Side-chain replacements in a nanobody designed against an allophanate hydrolase C-terminal domain-containing protein

Target sequence, possibly a single domain of the protein: MKELFVNGTLMRGLELHSNLSDAEFIGEFKTAPCYRLYSIDDIHPGMYEIASDETNGVSVAGEIYRMSDECWAKVESGEPPYLYCGPVKLDDGRTVDGILFPREKAEGIHKDISDLGDWRIYEASKA

Starting nanobody (VHH) sequence: QVQLVESGGGLVQAGGSLRLSCTASGRTSSIDFMAWFRQAPGKEREFLATVILIGDRRYYMDSVKGRFTISRDKGKNTVYLQMDSLKPEDTAVYYCTALAEHQDYKKYWGQGTQVTVSS

A model of the two together, with the target as the first chain:
Amino acid sequence: MKELFVNGTLMRGLELHSNLSDAEFIGEFKTAPCYRLYSIDDIHPGMYEIASDETNGVSVAGEIYRMSDECWAKVESGEPPYLYCGPVKLDDGRTVDGILFPREKAEGIHKDISDLGDWRIYEASKA
Amino acid sequence: QVQLVESGGGLVQAGGSLRLSCTASGRTSSIDFMAWFRQAPGKEREFLATVILIGDRRYYMDSVKGRFTISRDKGKNTVYLQMDSLKPEDTAVYYCTALAEHQDYKKYWGQGTQVTVSS
């Protein structure tokens, strides 16, 4: 069984959530305040960890799911380009697998939504 | 399908208060969030506040933070916007929105309710 932190369209009530149909919802969580969050072509979020000497990080809201290896493979195969699974630090001190996006593909290219820190809030804010 | 109906708009003097309501009907169990926007004459729609129904989290834009409060009544599928310390620049049509999961992932919009703040 594997646990995954998701902060985008896989969350409850969002477009890709059905890919988690065989997963157990664990709860709502936030990352440690060491991430930046972008809107990638207004389609999905992109989150990356800031460098150790940087201080402009935020906590990003998300959800954790527990799933089988088969469900995990289904989720990974359905992710858009450049999104990948990697370690994510939570504000409670744990490190879990989560959905990340390369900094060089986001910074300076896409819309920085780190001040919102929450994909659902960003979705709510669009007209 | 979700239908949204706003109410509670009207004319109020500067410094006054109004409480807007938005009632959702239809497939309301699929709603992820509800939010308030406004549109003043000649301006684009402006996001004001949202409540994320799962987890009951709330967010406010700086322009209204401290003056406006979003709240909900789970039993009535209703969200409210309490507007205090109103200013003439708050004059606008106020819209309720909701995002419902699955099928269309479109925002649903109410018809709007007019708020006019006299100086």

Residues are numbered sequentially along each chain, not by an antibody scheme. The site comprises a helical segment of the target from Leu116 to Ser125, the terminal Lys126 and Ala127, and a loop from Arg12 to Glu15. All three binder CDRs contribute, and binder framework residues Phe37, Phe47 and Trp109 cover the end of the target chain. The structures and binding effects described here may be plausible, but all are computed and none is measured. Each candidate is made from, and compared with, the best design so far, called the incumbent.

The first candidate carries Y105P in CDR3, where binder Tyr105 lies against target Gly13, Leu14 and Glu15 and hydrogen-bonds to the Glu15 backbone. Once the replacement is made, the predicted interaction is essentially preserved. Proline only grazes Glu15, which suggests that the tyrosine's contacts are dispensable in this setting. The starting design remains the incumbent.

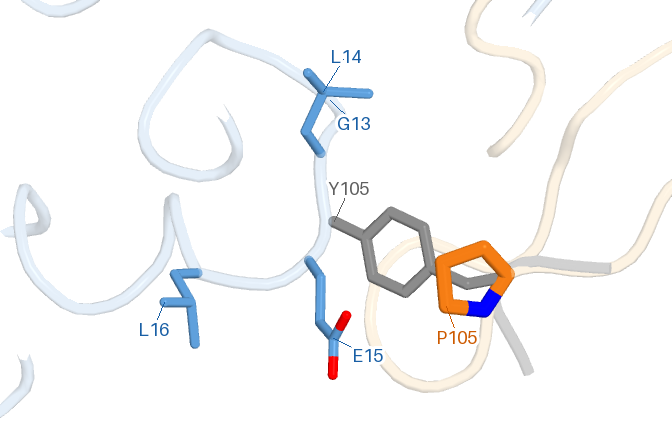
Y105P beside target Gly13 to Leu16, with the old side chain gray, the new one orange and target residues blue. Dashes in these pictures mark polar contacts in a single prediction; some don't hold up in repeat predictions, and the text doesn't count them.

D32T replaces a CDR1 aspartate that forms a salt bridge with target Arg120. If it is introduced, the computed verdict for binding is improvement, and D32T is carried forward. Binder Thr32 rests against target Gly13, while binder Arg57 now lies near target Lys30 instead of Arg120. A small neutral side chain beside the target loop may be worth more than an exposed salt bridge.

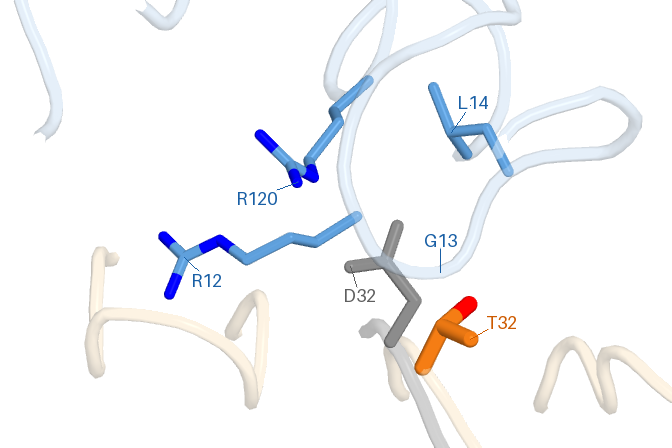
D32T with target Arg12, Gly13, Leu14 and Arg120.

I54V shortens a CDR2 side chain that leans on target Arg12. Carrying it, the binder is predicted to be about as strong as the incumbent, which stays. Valine keeps the Arg12 contact, so the extra carbon of isoleucine appears to add little.

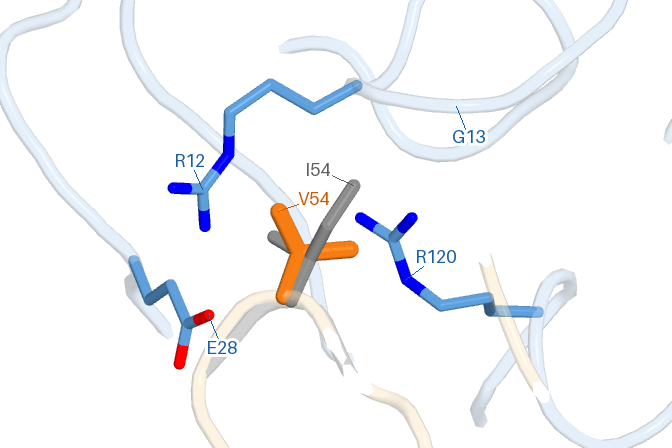
I54V with target Arg12, Gly13, Glu28 and Arg120.

R57Y removes the CDR2 arginine that sits near the like charge of target Lys30. Once it is made, the modelled interaction is strengthened, and the candidate becomes the incumbent. Binder Tyr57 meets target Ile121, and binder Thr32 gains a hydrogen bond to the backbone of target Gly13. The likely benefit is an exchange of charge repulsion for nonpolar contact with the helix.

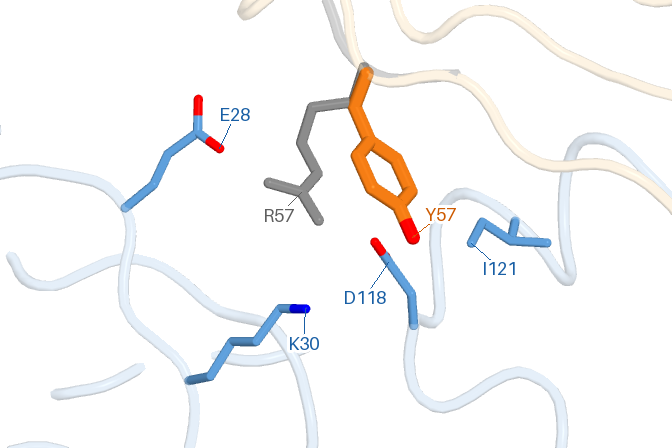
R57Y with target Glu28, Lys30, Asp118 and Ile121.

Y105H+K107I alters two CDR3 residues. Binder Tyr105 touches target Leu14 and Glu15, and binder Lys107 hydrogen-bonds to the backbone of target Glu123, Ala124 and Lys126. If the pair is introduced, the predicted verdict is severe impairment, and neither is kept. The histidine hydrogen-bonds to Glu123 and the isoleucine touches target Ala127, but the lysine's bonds are gone. Carbonyl oxygens exposed at the end of a helix suit a positive donor, so that loss is a plausible cause, although the two effects are not separated.

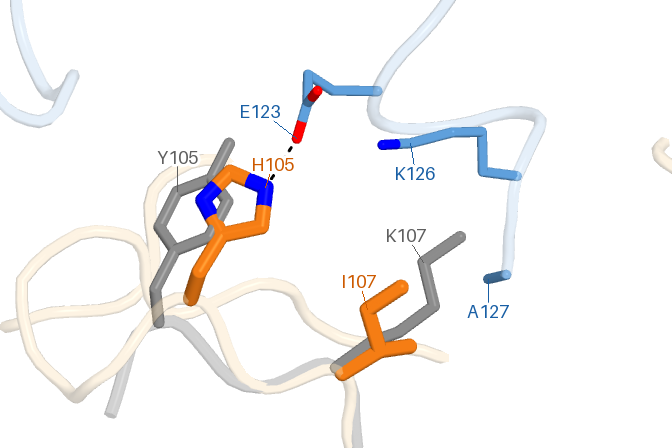
Y105H+K107I with target Glu123, Lys126 and Ala127, the old binder superposed on the new pose.

In T32N+F33K+Y59L, the binder residues replaced are Thr32, bonded to target Gly13; Phe33 of CDR1, lying on target Glu123 and Ala124; and Tyr59 of CDR2, covering target Leu116 and Ile121. Carrying all three, the binder is expected to be far weaker than the incumbent, and the set is dropped. No reliable binding geometry emerges. Removing two aromatic rings from the helix face may be responsible.

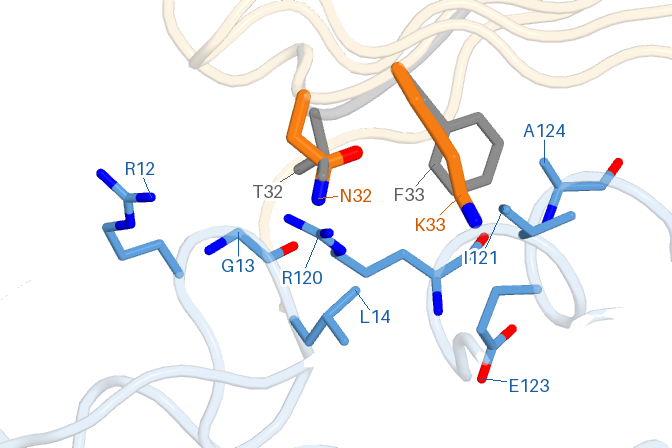
T32N and F33K near target Gly13, Glu123 and Ala124, the candidate superposed on the earlier pose.

T50I+Y59P+Y105S changes CDR2 Thr50, which abuts target Ala124, together with binder Tyr59 on the target helix and binder Tyr105 on the target loop. Once these replacements are made, the predicted interaction is badly undermined, and the incumbent stands. The binder cannot be placed with confidence. Crowding at position 50 and a proline distorting the strand at 59 are both possible explanations.

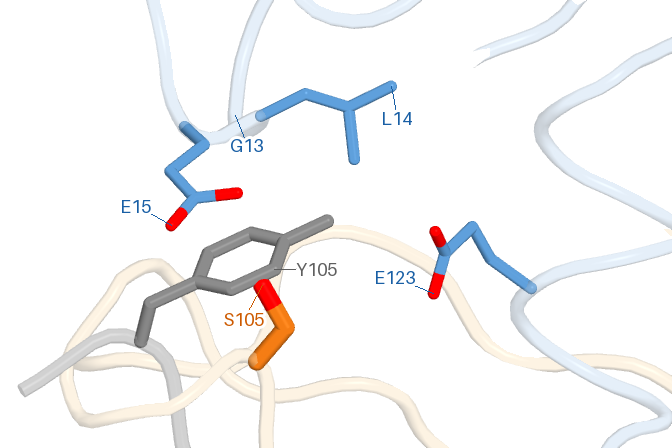
Y105S with target Gly13, Leu14, Glu15 and Glu123.

T50L+I54R acts within CDR2, on the residues that touch target Ala124 and Arg12, respectively. If it is introduced, the computed verdict is a large impairment, and it is set aside. The complex is too uncertain for contacts to be assigned. Leucine may be too bulky opposite Ala124, and the new arginine could be repelled by Arg12.

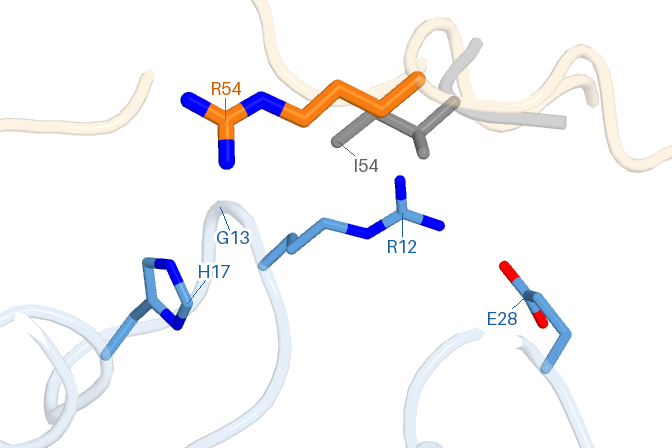
I54R with target Arg12, Gly13, His17 and Glu28.

Y59R+Y105N+K107Q replaces the binder tyrosines on the target's Leu116/Ile121 patch and Leu14/Glu15 loop, along with the lysine bonded to the helix end. Carrying these, the binder is predicted to be much weaker, and none is retained. The model gives no dependable pose. Losing nonpolar cover and the positive charge at the helix end together may leave too little to anchor it.

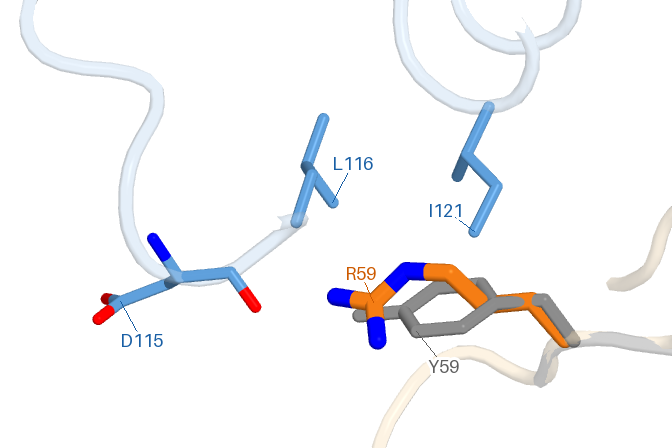
Y59R with target Asp115, Leu116 and Ile121, the candidate superposed on the earlier pose.

Y105S alone removes the CDR3 ring that contacts target Leu14 and Glu15. Once it is made, the modelled interaction is undermined, and the incumbent is unchanged. Serine finds no lasting partner, and binder Thr32 loses its hydrogen bond, although binder Phe33 gains contact with target Leu14 and Arg120. Lost ring contacts cannot be the whole explanation, since proline is tolerated in the starting design. Greater CDR3 flexibility with serine may contribute.

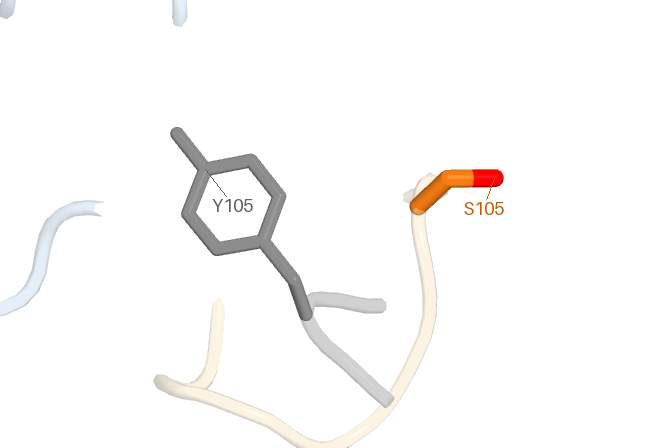
Y105S, with the old binder superposed on the new pose.

E101V+K107R changes CDR3 Glu101, next to target Gly13, and the binder lysine bonded to the target backbone at the helix end. If both are introduced, the predicted verdict is improvement, and both are carried forward. Binder Val101 reaches target Leu14 as well as Gly13. Binder Arg107 forms a backbone hydrogen bond and a salt bridge with target Glu123, and lies against target Lys126 despite their like charges. The added nonpolar contact, the new charge pair or both could account for the gain.

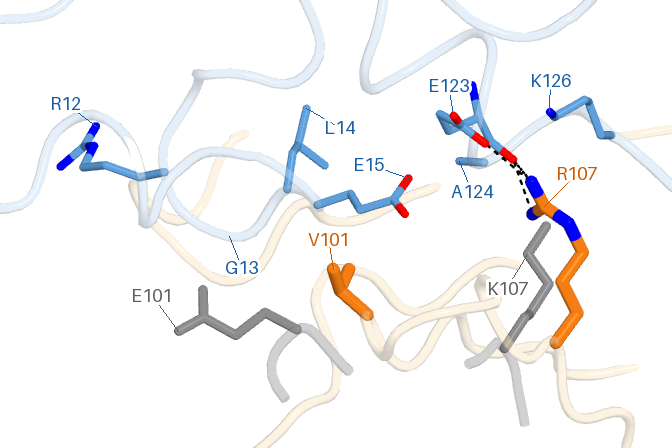
E101V+K107R with target Gly13, Leu14, Glu123 and Lys126.

I54V+G55N+Y105S involves binder Ile54 on target Arg12, CDR2 Gly55, which scarcely reaches target Glu28, and binder Tyr105, now against target Glu15 and Glu123. Carrying this set, the binder is expected to be stronger, and it becomes the incumbent. The valine stays on Arg12, the asparagine hydrogen-bonds to Glu28, and the serine hydrogen-bonds to Glu15. Position 55 is a tempting explanation, because neither of the other replacements helps when tried alone. However, serine now has a partner that it lacked in the earlier background, so the credit remains shared.

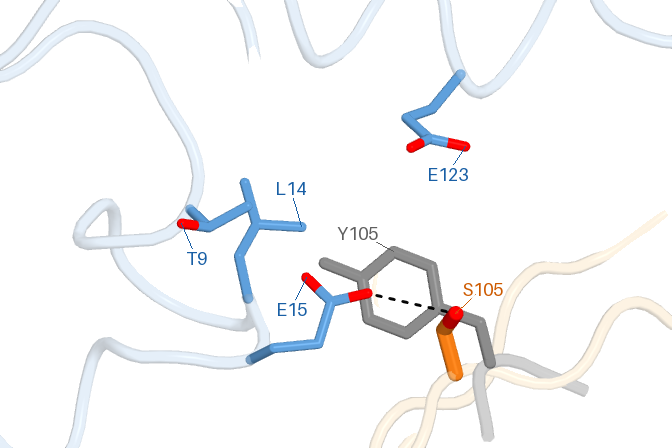
Y105S with target Thr9, Leu14, Glu15 and Glu123.

A35F+I52Y puts rings in place of CDR1 Ala35, just within reach of target Ala124, and CDR2 Ile52, which rests on target Arg120. Once the pair is in place, the computed interaction is greatly undermined, and it is discarded. No trustworthy arrangement of the complex results. One or both rings probably lack room between the binder and the helix.

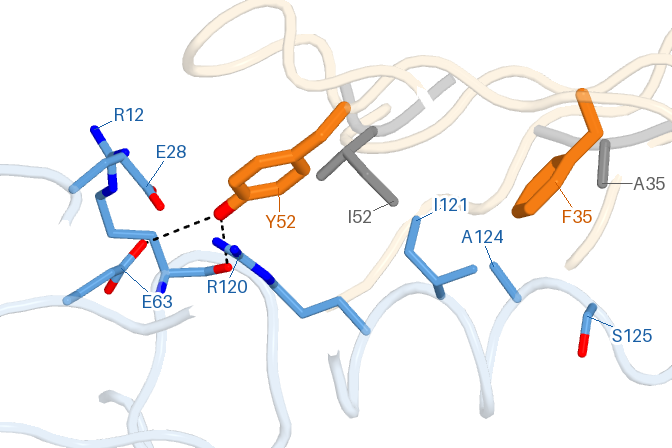
A35F+I52Y with target Arg120, Ile121, Ala124 and Ser125.

N55D puts a charge on the CDR2 residue that hydrogen-bonds to target Glu28. If it is introduced, the predicted verdict is no appreciable change, and asparagine stays. The aspartate loses that bond and sits beside the like charge of Glu28, but forms a salt bridge with target Arg120. These effects may roughly cancel.

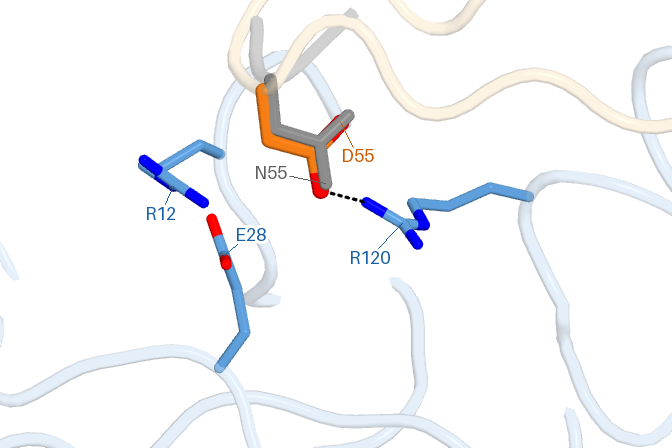
N55D with target Arg12, Glu28 and Arg120.

T32N+Y59D+S105T replaces the binder's hydrogen-bond partners for target Gly13 and Glu15, and its tyrosine over target Leu116 and Ile121. Carrying these, the binder is modelled as far weaker than the incumbent, which is retained. Its position on the target is unresolved. Aspartate is a poor match for a nonpolar patch, and every candidate lacking binder Tyr59 fares badly, though each also has other replacements.

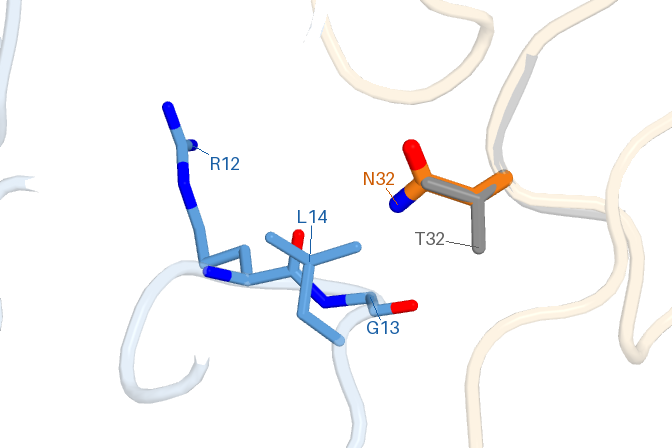
T32N with target Arg12, Gly13 and Leu14, the candidate superposed on the earlier pose.

M34I+L53F changes a CDR1 and a CDR2 residue, neither in sustained contact with the target. Once it is made, the predicted interaction is strengthened, and both replacements are kept. The new side chains also stay off the target. Binder Arg107 gains a hydrogen bond to the backbone of target Ala124, while losing its salt bridge with target Glu123 and its proximity to the charge of target Lys126. The contacts do not clearly explain the gain, which may arise indirectly from loop shape.

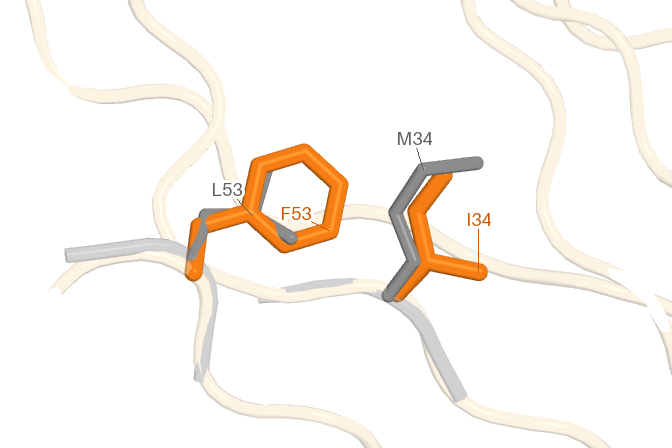
M34I+L53F, with no target residue near enough to be drawn.

F33D+I52L replaces the CDR1 ring on target Glu123 and Ala124 and the CDR2 isoleucine on target Arg120 and Ile121. If it is introduced, the computed verdict is impairment, and the incumbent holds. Leucine keeps both of the isoleucine's contacts, whereas aspartate hardly reaches Ala124. Binder Thr32 and Ser105 also lose their hydrogen bonds to the target loop. Trading a ring for a negative charge near Glu123 is the likelier cause, though it is not tested alone.

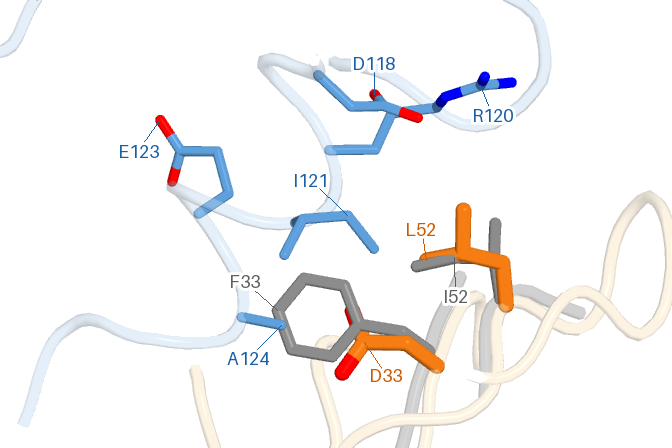
F33D+I52L with target Arg120, Ile121, Glu123 and Ala124.

S29F+V101E+S105P changes CDR1 Ser29, which has no stable target contact, binder Val101 on target Gly13 and Leu14, and binder Ser105, bonded to target Glu15. Carrying these, the binder is predicted to differ little from the incumbent, and they are not adopted. The phenylalanine finds no partner, the glutamate only brushes Gly13, and the proline settles against Leu14. Proline may make up for the nonpolar contact lost with valine.

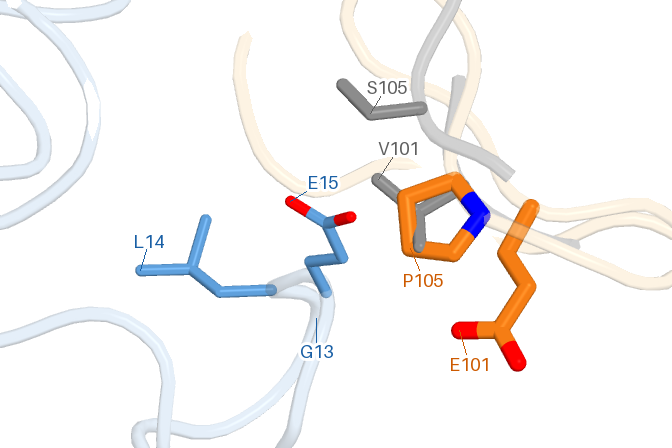
V101E and S105P with target Gly13, Leu14 and Glu15.

The best design overall carries D32T+M34I+L53F+I54V+G55N+R57Y+E101V+Y105S+K107R. It is predicted to bind far better than the starting nanobody, and its interface is modelled with confidence.

Final sequence: QVQLVESGGGLVQAGGSLRLSCTASGRTSSITFIAWFRQAPGKEREFLATVIFVNDYRYYMDSVKGRFTISRDKGKNTVYLQMDSLKPEDTAVYYCTALAVHQDSKRYWGQGTQVTVSS

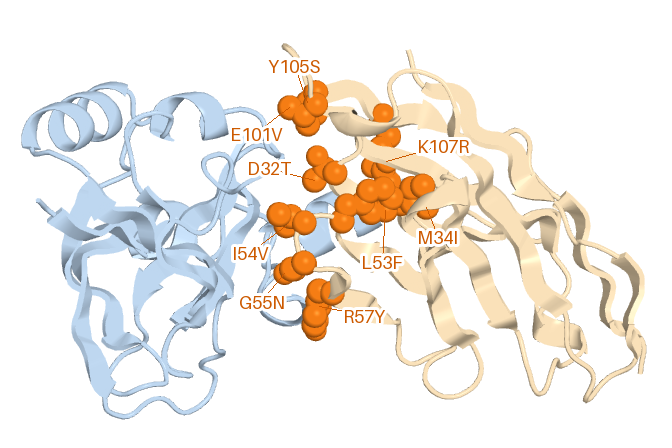
The final complex, with the target pale blue, the binder pale orange and side chains that differ from the start as orange spheres.

The predictions favor a binder that covers the target helix with aromatic and nonpolar side chains. Binder Tyr57 and Tyr59 serve the target's Leu116/Ile121 patch, binder Ile52 lies on target Arg120 and Ile121, and binder Phe33 on target Glu123 and Ala124. Framework Phe37, Phe47 and Trp109 complete this surface, although they are never varied. At the helix end, the models favor a positive hydrogen-bond donor, lysine or arginine, at binder position 107.

Around the target loop and target Glu28, the favored binder residues are compact and neutral: Thr32, Val101, Asn55, and valine or isoleucine at 54. Aspartate is tolerated at 55, the preference at 105 depends on the surrounding sequence, and binder Ile34 and Phe53 appear to help as a pair without touching the target. The predictions disfavor removing the binder's rings at 33 or 59, removing the charge at 107, and adding bulk at 35, 50 or 52, although each of these cautions rests on candidates with several replacements.